Target, the head decoration protein from Gammaproteobacteria: MSVKLETRRVGDFVLSEANGSLSRDDIVIDTGVLVPGTVLAKLTATGKYVQLAAAPADPVTGSHVPVAILYGHADATAGDVPAVAYTRLTEVRADMLVWPEGYDEAEQTAALLALAGSHIVAR

Starting design, a 65-residue minibinder: DYEDALDIDLSDELFRRTMEVLQRMRDEYLEHNPDASEEERRDFVERIQHAKRLLRERYEEQRNQ

Predicted starting complex, target first:
Amino acid sequence: MSVKLETRRVGDFVLSEANGSLSRDDIVIDTGVLVPGTVLAKLTATGKYVQLAAAPADPVTGSHVPVAILYGHADATAGDVPAVAYTRLTEVRADMLVWPEGYDEAEQTAALLALAGSHIVAR
Amino acid sequence: DYEDALDIDLSDELFRRTMEVLQRMRDEYLEHNPDASEEERRDFVERIQHAKRLLRERYEEQRNQ
Repeated sequence: MSVKLETRRVGDFVLSEANGSLSRDDIVIDTGVLVPGTVLAKLTATGKYVQLAAAPADPVTGSHVPVAILYGHADATAGDVPAVAYTRLTEVRADMLVWPEGYDEAEQTAALLALAGSHIVAR
Repeated sequence: DYEDALDIDLSDELFRRTMEVLQRMRDEYLEHNPDASEEERRDFVERIQHAKRLLRERYEEQRNQ
């Protein structure tokens, strides 16, 4: 088995995942310019994904609830874009995840625990 | 080489704060998400309940050390 020596990019946060595409879903990113490892929330009205928000919207959209982790780069500044996210059965490096600005240790811990419910486990 | 779902040092303050965040996450989702189906609401509640169990188990494990 060869050692991975490429520059750190897509997938650097992943320690393990299920075979094939079992850990991944095809998704749509609603807005923003997002990088690999971004913790995502799902908008309940549309089913599209956004970067996790630090606080719930008013009215609530679901953007404050972590559900997935972005696999690759996504640029949705000109409209929504297709992307891939880890939604289940994944082991990740906690120190490589991208959190909302201002997220403190308790908020990160709560988010990781919520993700663990889908068997996304952080180390 | 075992990896549990939460491998974090939990002070008393971090434990209480994290429990509060999880509870707020649940309450705000249930009260303010008019478009969620009943199945989505149930799945969310179960996920948060599971998260709270993991937090308690980790905290109790540390106290028994």

The site combines a helical stretch of the target, from E105 to S118, with loops carrying T44, P56, V60 and P66. The binder lays two helices across it. The first covers target A106, T109 and A110 and extends toward the loops, while the second meets target L113 and A114. No affinity has been measured here: all structures and outcomes are predictions. Each candidate is made from, and compared with, the best design so far, called the incumbent.

## Candidate 1: L22I and R47K

This pair is predicted to be tolerated, with no clear gain, so the starting design remains the incumbent. Isoleucine rests on target A110 as leucine does. In the second helix, binder R47 hydrogen bonds to the backbone of target P66 and A114. Lysine keeps the positive charge and the bond to P66, which may be enough.

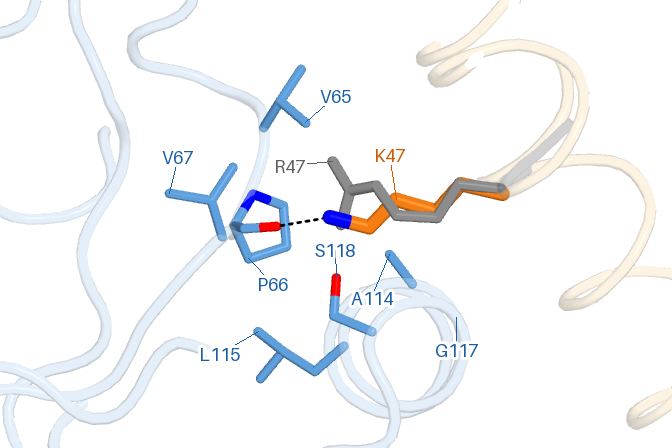
R47K beside target P66 and A114, with the old side chain gray, the new one orange and target residues blue. Throughout, dashed lines are the polar contacts of just the one model drawn; the description keeps to bonds found in a majority of the models.

## Candidate 2: I8H and L55W

The predicted effect is negative. Tryptophan in the second helix reaches target T109 as well as L113, but histidine gives up binder I8's faint contact with T109. Binder D4 also loses its backbone hydrogen bond to target R123. The bulky ring may shift how the binder sits.

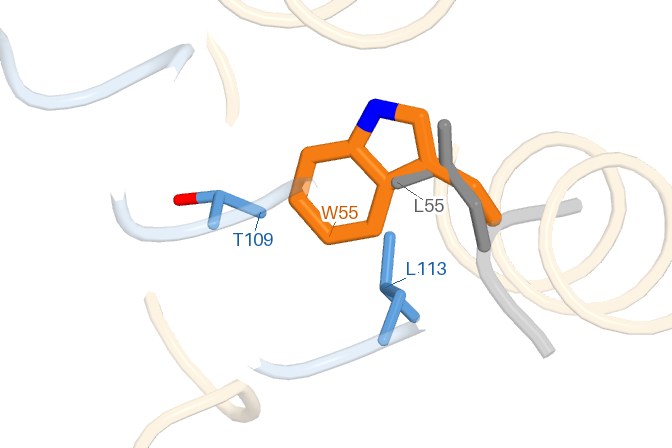
L55W with target T109 and L113.

## Candidate 3: L14M and H50D

These changes are expected to hurt. Methionine retains the first helix's contacts with target E105 and A106 and adds T109. In the second helix, aspartate loses histidine's light touch on target A116 and G117. Either change could be responsible, and the added contact evidently does not compensate.

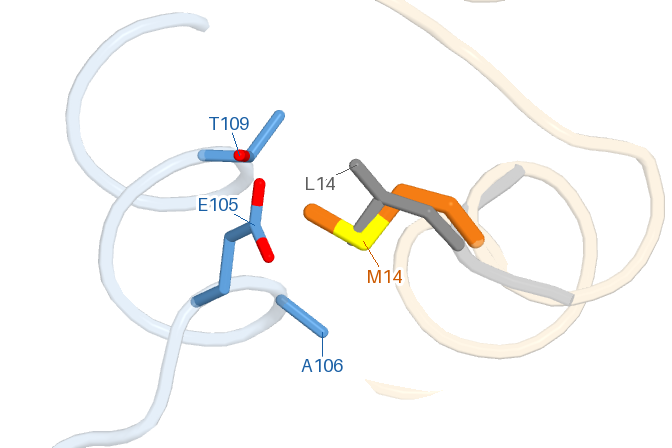
L14M with target E105, A106 and T109.

## Candidate 4: E28L and R47E

This candidate is a poorer predicted binder. Leucine in the first helix keeps target P56 and gains H64, but glutamate at binder position 47 loses both hydrogen bonds to the target backbone. A carboxylate cannot donate to carbonyl oxygens as arginine does, a likely reason for the decline. Contacts with target T44 and A45 also lapse.

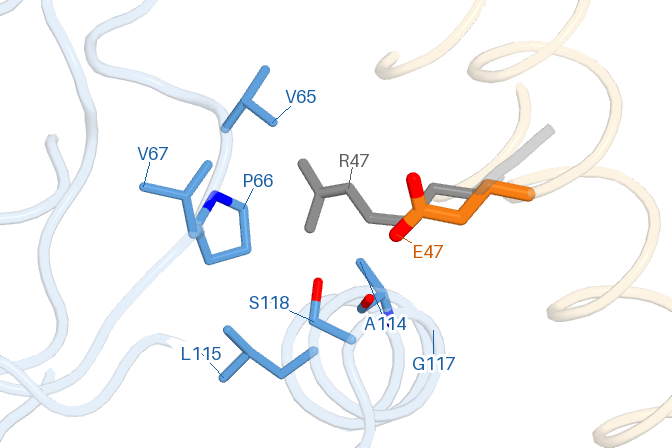
R47E near target P66, A114 and S118.

## Candidate 5: E3P and L55I

The pair is predicted to be very damaging. The immediate contacts do not explain why: binder position 3 has no stable partner before or after, and position 55 still meets target L113. Proline may restrict the N-terminal loop, where binder D4 loses its bond to target R123, or the β-branched isoleucine may suit the helix poorly.

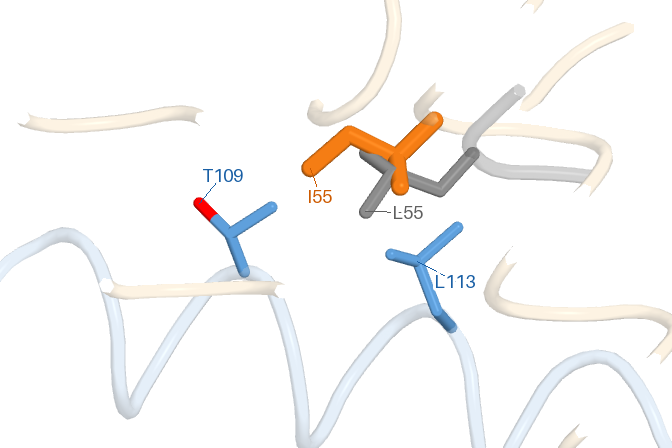
L55I beside target T109 and L113.

## Candidate 6: D4K and L14V

The predicted effect is strongly negative. In the incumbent, D4 forms a backbone hydrogen bond with target R123, and L14 lies against target E105 and A106. The candidate cannot be placed reliably on the target, so its contacts are unknown. Charge reversal and valine's shorter reach are both possible causes.

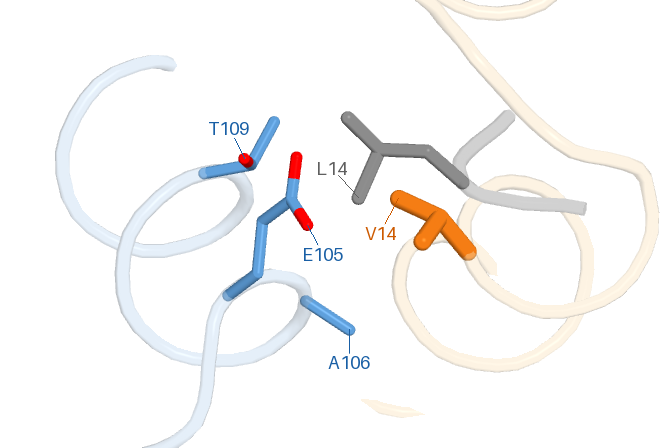
L14V near target E105, A106 and T109.

## Candidate 7: N33M and D35S

These changes are predicted to be advantageous, and both pass into a new incumbent. They lie in the loop between the binder's helices. Methionine gives up asparagine's hydrogen bond to target T44 but spreads across T44, V60, T61 and G62. Serine now supplies a hydrogen bond to T44 while staying against target A45. The two appear complementary, one adding packing and the other satisfying a polar group, though neither is tested alone.

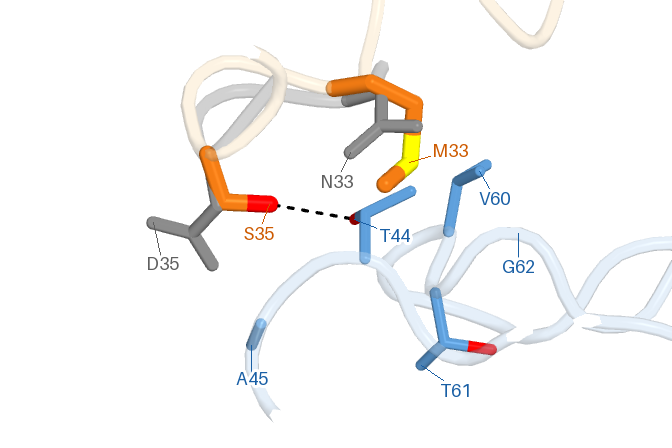
N33M and D35S with target T44, A45, V60, T61 and G62.

## Candidate 8: D1N and L22I

The result is a better predicted binder, which becomes the incumbent. Local contacts offer little explanation, since binder position 1 remains without a lasting partner and position 22 still sits on target A110. Nearby, binder M25 gains packing against target H64. L22I brings no clear gain alongside R47K, so the benefit may depend on context or on removing the negative charge at position 1.

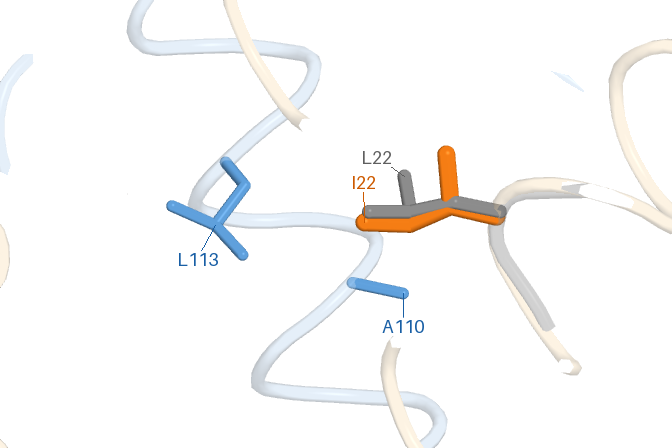
L22I beside target A110 and L113.

## Candidate 9: R17W and T18I

Together these are predicted to be very harmful. In the incumbent's first helix, R17 forms a salt bridge with target D104 and leans on A106, while T18 fits against target T109 and A110. No dependable arrangement emerges for the candidate. Tryptophan cannot replace the charge pair, and both larger side chains may crowd the target helix.

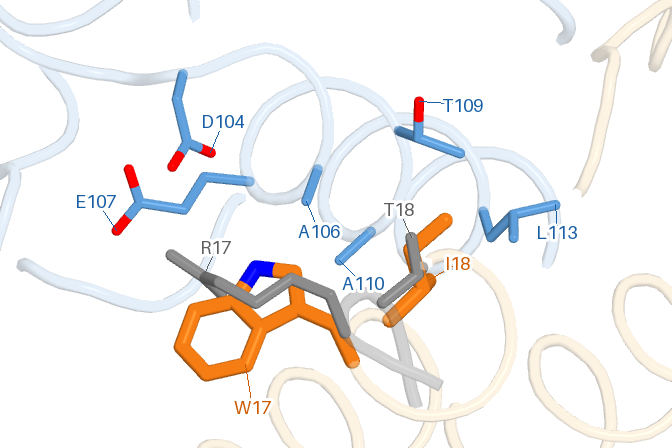
R17W and T18I near target D104, A106, T109 and A110.

## Candidate 10: H32F and R47Q

This is a much poorer predicted binder. Phenylalanine preserves histidine's contact with target V60, whereas glutamine loses arginine's hold on target P66, A114 and G117. Binder M25 and E28 also disengage from target H64. Taken with the lysine and glutamate variants, this suggests that position 47 needs a long, positively charged hydrogen bond donor.

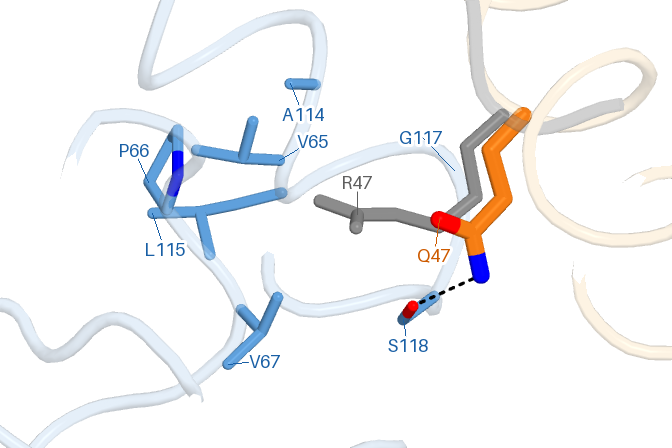
R47Q near target P66, A114 and G117.

## Candidate 11: E28I and L54S

The predicted effect is positive, and both changes are carried forward. Isoleucine keeps glutamate's contacts with target P56 and H64 and adds V60, plausibly because a nonpolar side chain suits this patch. Serine in the second helix largely withdraws from target L113, while binder R47 gains a hydrogen bond to target S118. The serine may contribute or may simply be an affordable loss.

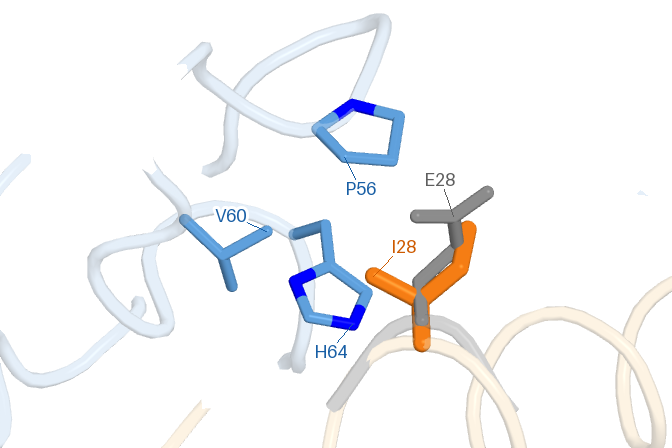
E28I with target P56, V60 and H64.

## Candidate 12: D4H and I22F

The changes are expected to hurt considerably. Binder position 4, which only grazes target V121 in the incumbent, regains a backbone hydrogen bond to target R123. Phenylalanine extends from target A110 to L113. However, contacts elsewhere with target T44, G117 and S118 are lost, suggesting that the ring props the binder away from its former seat.

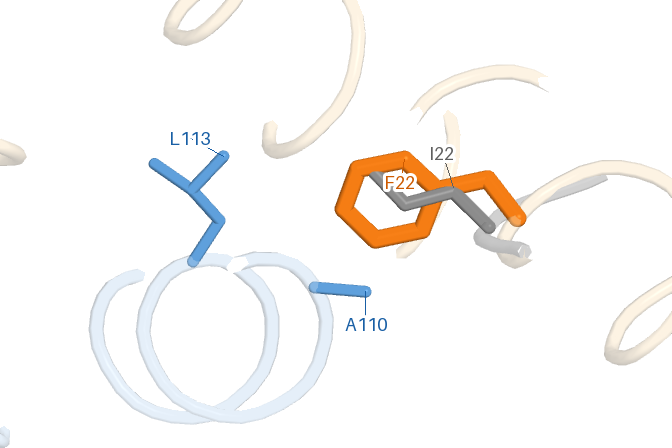
I22F beside target A110 and L113.

## Candidate 13: I22F and Y29F

This combination is predicted to be highly damaging. Binder F22 again spans target A110 and L113, and binder R47 again loses its bond to target S118. Without its hydroxyl, binder residue 29 only brushes target T44 and H64, and binder M25 lets go of H64. The repeated decline points to excess bulk at position 22, although I22F is never tested alone.

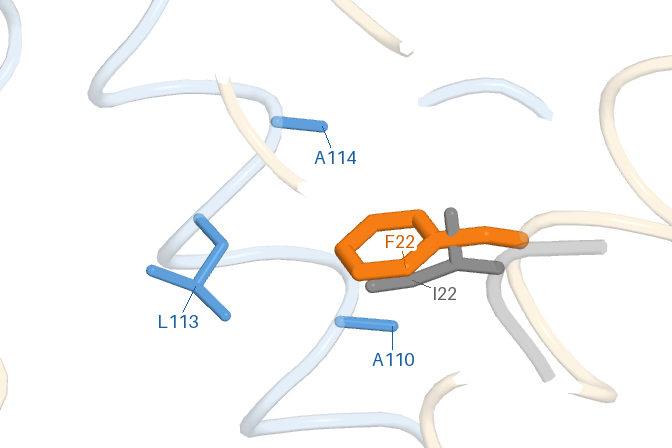
I22F with target A110, L113 and A114.

## Candidate 14: M25E and E40D

The predicted effect is sharply negative. Binder M25 lies along target H64, V65 and P66, with a backbone hydrogen bond to H64, and E40 in the second helix forms a salt bridge with target K42. Neither replacement maintains a contact. Glutamate probably suits the largely nonpolar patch poorly, and aspartate may be too short to reach the lysine.

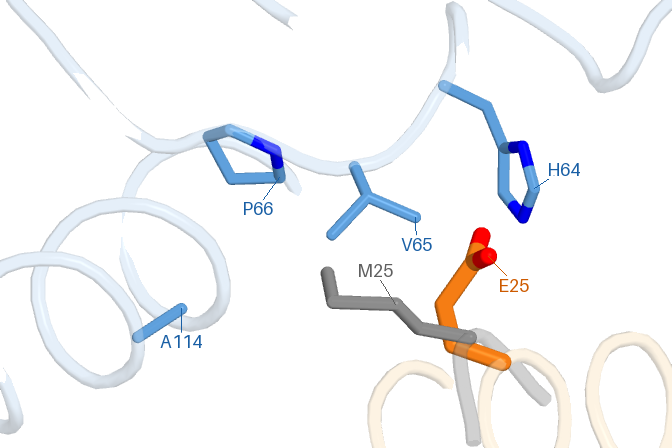
M25E near target H64, V65 and P66.

## Candidate 15: L14Y and F44V

A far poorer predicted binder results. The incumbent sets L14 against target E105 and A106, and F44 against target V65, but the candidate's placement is too uncertain to assign contacts. Tyrosine may fit badly, or valine may leave a gap where the phenyl ring sits in the second helix.

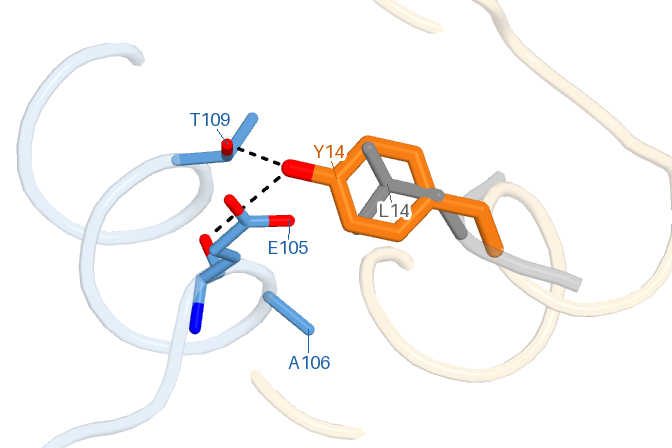
L14Y near target E105, A106 and T109.

## Candidate 16: E3V and A36R

The pair is predicted to be severely harmful. Valine loses glutamate's glancing contacts with target V121 and R123. In the connecting loop, arginine trades alanine's packing on target T44 for a hydrogen bond to its backbone, and binder S35 slips off target A45. The loop may accommodate a large residue poorly, though these small differences do not clearly explain so large a decline.

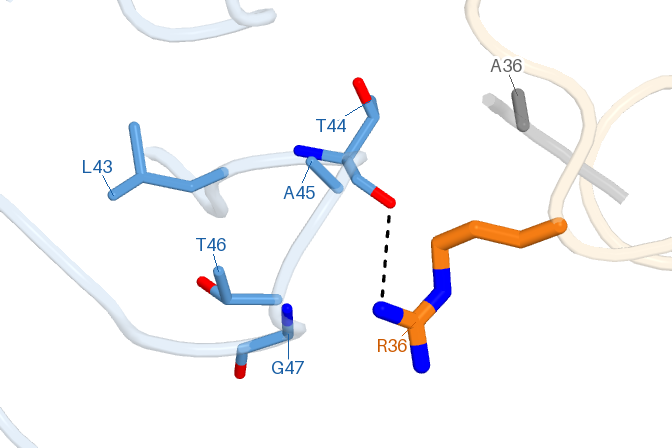
A36R beside target T44 and A45.

## The design and its site

The best design overall is candidate 11, a far better predicted binder than the start. It carries D1N, L22I, E28I, N33M, D35S and L54S, and its interface is modelled with confidence.

Final sequence: NYEDALDIDLSDELFRRTMEVIQRMRDIYLEHMPSASEEERRDFVERIQHAKRSLRERYEEQRNQ

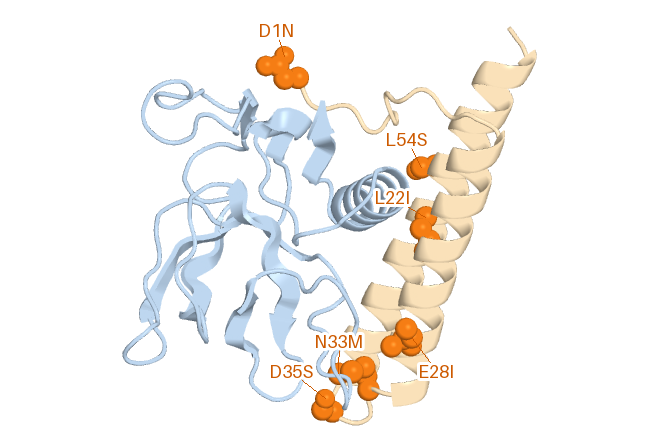
The whole final complex, with the target pale blue, the binder pale orange and side chains that differ from the start as orange spheres.

Along the target helix, the predictions favor moderately sized binder side chains: L14, T18, V21 and I22 over target A106 to A110, and L55 against target L113. Over the target loops they favor nonpolar packing from binder M25, I28, Y29, M33 and F44, with small residues at 35 and 36, including a serine that bonds to target T44. The preferred polar anchors are salt bridges from binder R17 and E40 to target D104 and K42, and a long cation at binder position 47 to engage the target backbone.

Because the changes come in pairs, single-position preferences remain inferences. The predictions disfavor aromatic bulk at binder positions 14, 17, 22 and 55, a negative charge at 25, and loss of the positive charge at 47. An extra local contact is not expected to help when it unsettles the rest of the interface.